Reading a nanobody interface, change by change

The target is an ABM domain-containing protein from Bacteroidota: MKPATAFPLLLAGALLAYSCSRPAGKAPAAAPQNMMIRLSEIEIEPRYLAEYTAILREESASSVRLEPGVISIYPMQQQAAPQQIRILEIYASQEAYQAHLKTPHFQKYKTSTLPMVKALRLIDMQAIDPATMPALFRKLQR

The starting binder is a nanobody: QVQLVETGGGLVQPGGSLRLSCTASGFTYNIPFMTWYRQAPGKQRELVAVILIENNNTNYTDSVRGRFTISRDNTKNMVYLQMNSLKPEDTAVYYCNVDYSSSWGQGTQVTVSS

Residues are numbered sequentially along each chain. The target site combines helical residues, including Tyr97, Leu101, Lys102, Phe106, Lys110 and Thr111, with strand residues such as Arg38, Leu120, Leu122 and Asp124. Every structure and binding verdict here comes from computation rather than experiment. Each variant alters the parent sequence, meaning the best binder so far, and is compared with it.

1. Binder Phe33 in CDR1 rests against target Leu101, Phe106 and Lys110, while Asp99 in CDR3 touches target Leu101 and makes a backbone hydrogen bond to Tyr97. What does p.Phe33Pro/p.Asp99Asn do? Prediction: The variant ranks far lower and is discarded. The model finds no reliable placement for it. Losing the aromatic ring is a plausible cause, but neither change is tested alone.

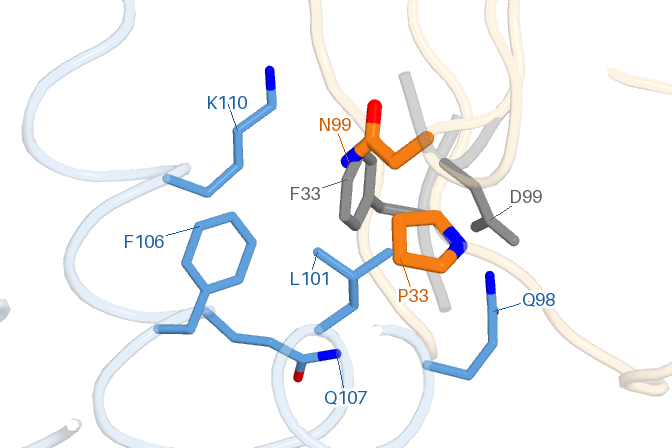
Close-up of p.Phe33Pro/p.Asp99Asn laid onto the parent's pose, with old side chains gray, new ones orange, and target Leu101, Phe106 and Lys110 blue. These views use one predicted model apiece and draw its polar contacts as dashes; the text follows the consensus of the predictions, so the two can differ.

2. How does p.Phe33Tyr fare, adding a hydroxyl to the ring that meets target Leu101, Phe106 and Lys110? Prediction: It is expected to enhance affinity and enters the parent sequence. Tyr33 keeps the same neighbors. Target Lys110 loses its contacts with binder Tyr100 and forms a salt bridge with binder Asp99, so the benefit may be indirect.

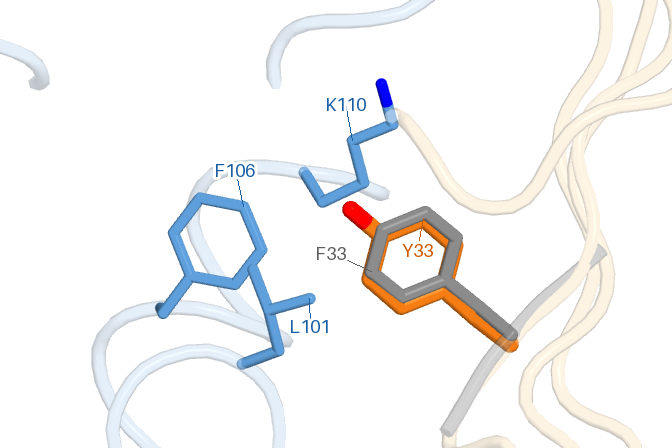
The change p.Phe33Tyr beside target Leu101, Phe106 and Lys110.

3. Binder Tyr29 leans on target Gln98, and Asn30 only grazes target Lys102. What follows from p.Tyr29Leu/p.Asn30Asp? Prediction: The variant comes out ahead, and both changes are kept. Leu29 has no lasting partner, but Asp30 forms a salt bridge with Lys102, and binder Tyr100 gains contacts with target Gln94 and Leu101. The charge pairing may help, though its share cannot be separated.

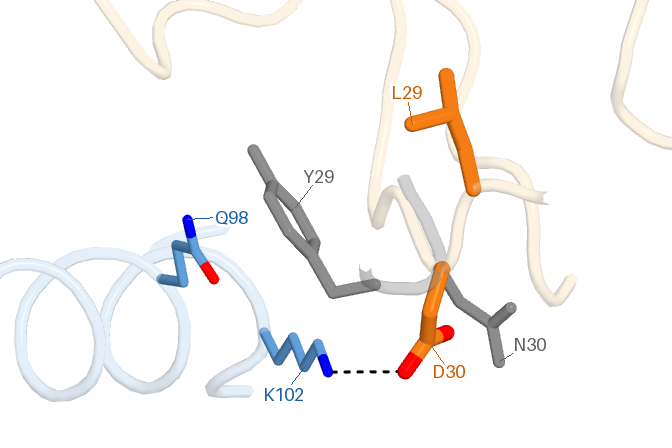
The changes p.Tyr29Leu/p.Asn30Asp with target Gln98 and Lys102.

4. Binder Pro32 sits against target Leu101 and Lys102. What happens with p.Pro32Tyr? Prediction: By the model, the variant is much less likely to bind. Tyr32 reaches the same residues, but binder Asp30 loses its salt bridge and binder Tyr33 loses contact with target Lys110. The bulky ring probably disturbs its neighbors in the loop.

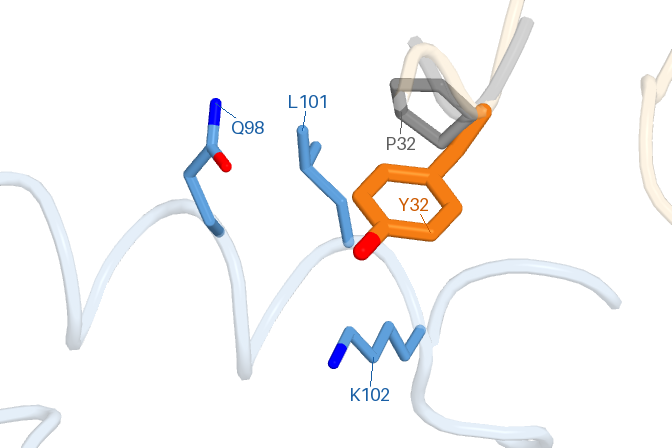
The change p.Pro32Tyr near target Gln98, Leu101 and Lys102, with the parent laid onto the new pose.

5. Binder Leu52 in CDR2 contacts target Gln107 and Thr111. Binder Asp99 now pairs with target Lys110, touches Leu122 and makes backbone hydrogen bonds to Arg38 and Tyr97. Where does p.Leu52Ile/p.Asp99Lys rank? Prediction: Far lower, with no dependable binding geometry. A lysine facing Lys110 would replace attraction with repulsion, although the differently branched isoleucine could also contribute.

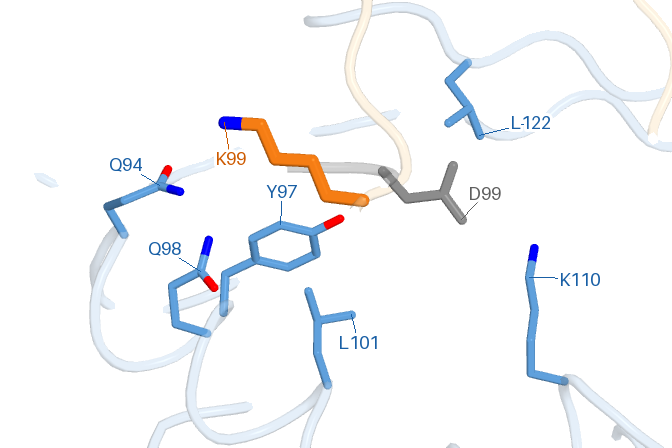
The change p.Asp99Lys among target Tyr97, Lys110 and Leu122.

6. Binder Asp30 and Asp99 pair with target Lys102 and Lys110, respectively. What if both become aromatic, in p.Asp30Tyr/p.Asp99Tyr? Prediction: This is expected to reduce affinity sharply. No convincing complex emerges, perhaps because neutral tyrosines cannot balance the lysines' positive charges.

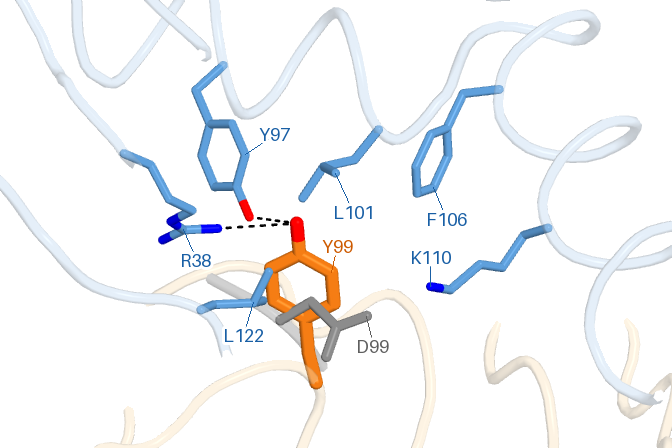
The change p.Asp99Tyr with target Arg38, Tyr97, Phe106 and Lys110.

7. How does p.Asp99Ser perform, putting a small polar residue in place of the acid paired with target Lys110? Prediction: It falls far behind, and the model cannot settle on a placement. This isolated change shows that the current parent sequence depends on the Asp99 side chain, most likely for its charge.

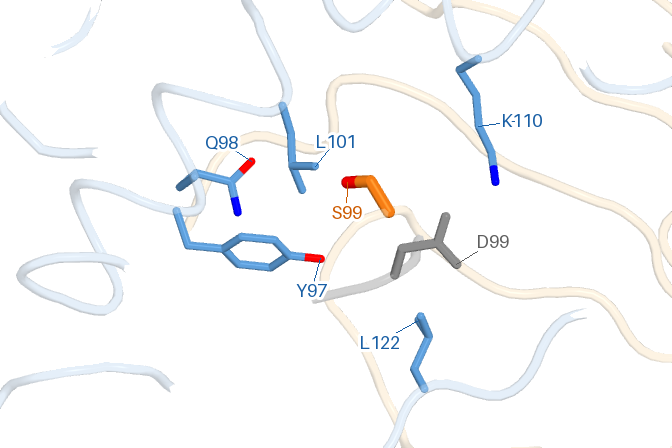
The change p.Asp99Ser near target Tyr97, Leu101 and Lys110.

8. Binder Asp30 pairs with target Lys102, and Tyr33 covers target Leu101, Phe106 and Lys110. Binder Val50 meets target Thr111 and Leu114, while Tyr100 contacts target Gln94, Gln98 and Leu101. What comes of p.Asp30Leu/p.Tyr33Asp/p.Val50Leu/p.Tyr100Leu? Prediction: Binding becomes much less likely in the model, which offers no trustworthy structure. Placing an acid against a hydrophobic patch and removing a salt bridge could both hurt, but no single change can be blamed.

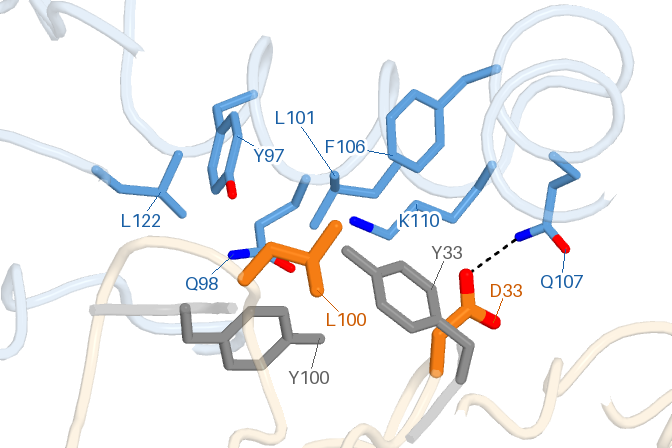
The changes p.Tyr33Asp/p.Tyr100Leu with target Gln98, Leu101, Phe106 and Lys110.

9. What about p.Asp30Ser/p.Asp99Gln, which gives target Lys102 and Lys110 neutral polar neighbors instead of acids? Prediction: The variant ranks far lower, and its position on the target is uncertain. Hydrogen-bonding groups appear to be poor substitutes for charge in this background.

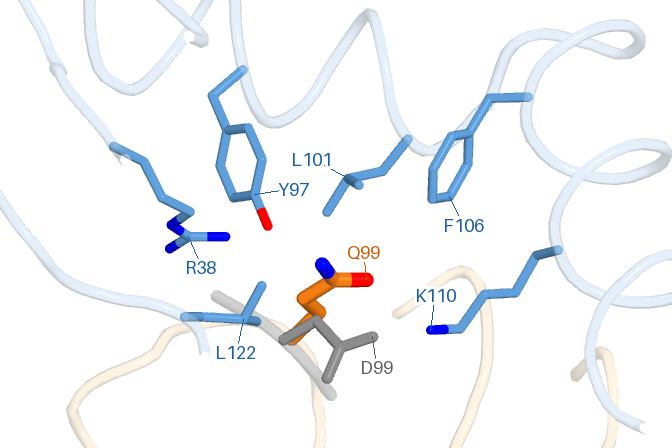
The change p.Asp99Gln beside target Arg38, Tyr97 and Lys110.

10. Binder Asp99 bridges to target Lys110, and binder Ser102 hydrogen-bonds to target Asp124. What is the effect of p.Asp99Arg/p.Ser102Asn? Prediction: A large drop in affinity is expected. Asn102 keeps the Asp124 bond and adds one to the backbone of target Leu122. Arg99 finds a salt bridge with target Glu89, but gives up Lys110 and lies near the positive target Arg38. Those electrostatic costs probably outweigh the new bonds.

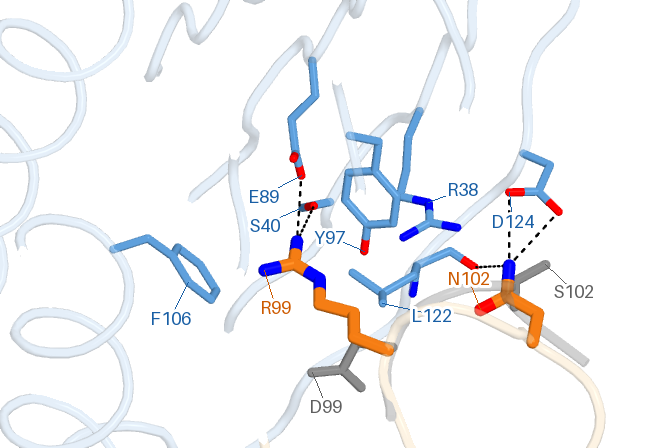
The changes p.Asp99Arg/p.Ser102Asn with target Arg38, Glu89, Leu122 and Asp124.

11. Binder Asp30 pairs with target Lys102, and Pro32 touches target Leu101 and Lys102. Binder Leu52 lies against target Gln107 and Thr111, and Asn59 hydrogen-bonds to that threonine's backbone. How does p.Asp30Glu/p.Pro32Gln/p.Leu52Ser/p.Asn59His compare? Prediction: It comes out far behind. The binder shifts, with Gln32 bonding to target Gln107 and His59 to the backbone of target Leu114 and Val117. Ser52 loses steady contact, Glu30 merely brushes Lys102, and the salt bridge from binder Asp62 to target Arg47 breaks. The new hydrogen bonds apparently do not repay these losses.

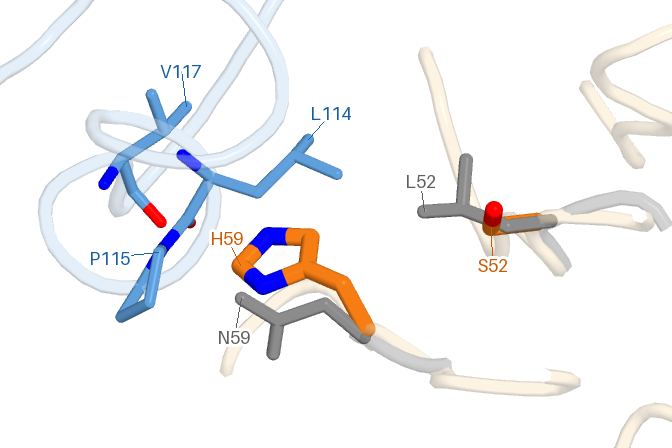
The changes p.Leu52Ser/p.Asn59His near target Leu114, Pro115 and Val117, with the parent laid onto the new pose.

12. What does p.Pro32Ala do, trimming the residue that meets target Leu101 and Lys102? Prediction: The variant ranks far lower, so the parent sequence remains variant 3. Ala32 scarcely reaches either residue, the binder moves, and its Asp99 loses both the Lys110 salt bridge and the backbone bond to target Arg38. Proline may help hold the orientation that those contacts need.

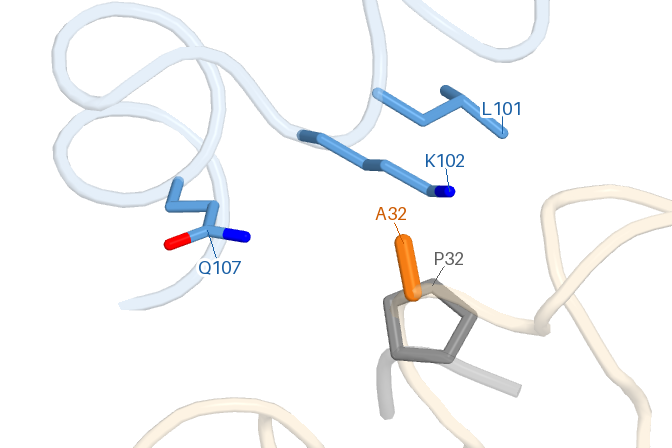
The change p.Pro32Ala with target Leu101, Lys102 and Gln107.

13. Binder Pro32 and Tyr33 cover the patch around target Leu101, Tyr100 contacts target Gln94, Gln98 and Leu101, and Ser102 bonds to target Asp124. What results from p.Pro32Ala/p.Tyr33Phe/p.Tyr100Asp/p.Ser102Thr? Prediction: The variant ranks higher and becomes the parent sequence. Asp100 takes over from Asp99 the salt bridge to target Lys110 and the backbone bond to Arg38. Thr102 keeps the Asp124 bond and nestles against target Leu122, while Ala32 and Phe33 both touch Leu101. Alanine at 32 and phenylalanine at 33 each ranked lower before, so the CDR3 changes may compensate by reaching Lys110 from another position.

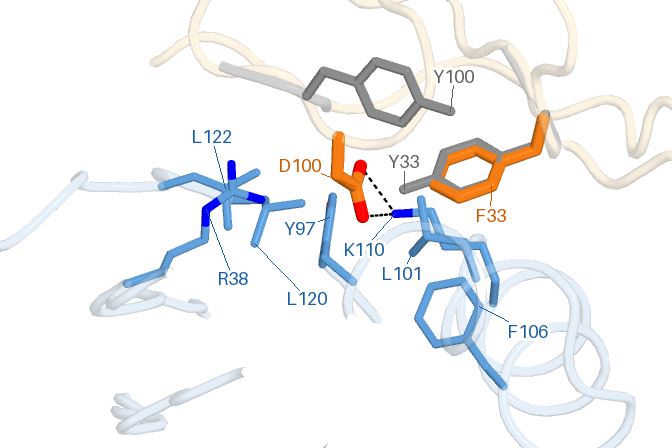
The changes p.Tyr33Phe/p.Tyr100Asp near target Arg38, Phe106, Lys110 and Leu122, with the parent laid onto the new pose.

14. Binder Ile31 has no stable contact with the target. What does p.Ile31Pro bring? Prediction: The ranking is essentially unchanged, and the change is not kept. Pro31 skims target Lys102 and binder Ala32 gains contact with it, adjustments that seem too peripheral to matter.

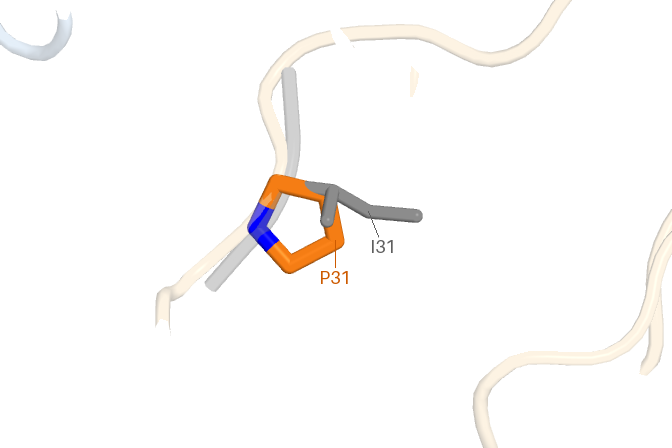
The change p.Ile31Pro, with no target residue near enough to draw.

15. Binder Leu29, Ile53 and Asn56 lack steady partners, while Asp99 touches target Leu101 and makes a backbone bond to Tyr97. How does p.Leu29Gly/p.Ile53Thr/p.Asn56Gly/p.Asp99Asn fare? Prediction: It comes out about level, and the parent sequence stays. Positions 29, 53 and 56 remain unengaged. Asn99 preserves the old contacts and adds a hydrogen bond to target Gln98. The charge at 99 is probably dispensable now that binder Asp100 pairs with Lys110.

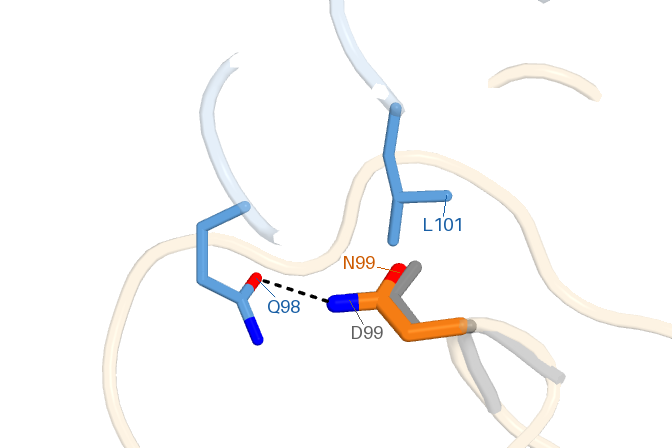
The change p.Asp99Asn beside target Gln98 and Leu101.

The best design is variant 13, which ranks far above the start in the prediction. Its net changes are p.Tyr29Leu/p.Asn30Asp/p.Pro32Ala/p.Tyr100Asp/p.Ser102Thr.

Its sequence is: QVQLVETGGGLVQPGGSLRLSCTASGFTLDIAFMTWYRQAPGKQRELVAVILIENNNTNYTDSVRGRFTISRDNTKNMVYLQMNSLKPEDTAVYYCNVDDSTSWGQGTQVTVSS

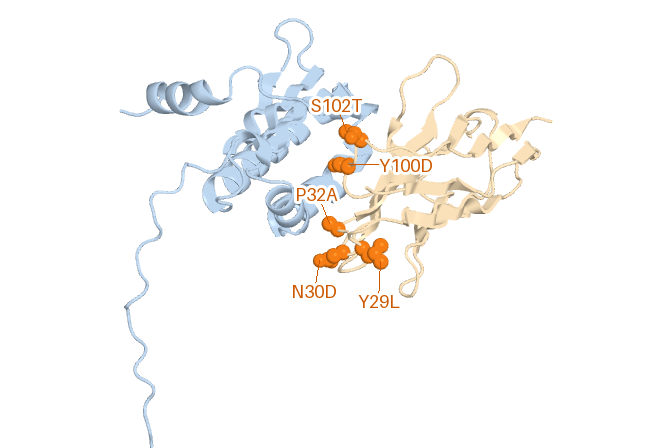
The final complex, with the target pale blue, the binder pale orange and side chains that differ from the start as orange spheres.

Against this target, the predictions favor acids facing the helical lysines: Asp30 for target Lys102, and an aspartate at 99 or 100 for target Lys110. They also favor an aromatic ring at binder position 33, over target Leu101 and Phe106, and a compact residue at 32, where alanine succeeds only alongside other changes. A small hydroxyl-bearing side chain at binder position 102 suits target Asp124.

The modelled interface also uses hydrophobic binder residues Leu47, Val50 and Leu52, the Asn59 bond to the target backbone, and the pairing of Asp62 with target Arg47, though none is tested alone. The predictions argue against bulk at 32, loss of the ring at 33, positive charge at 99, and removing the acid at 99 unless another is placed to meet Lys110.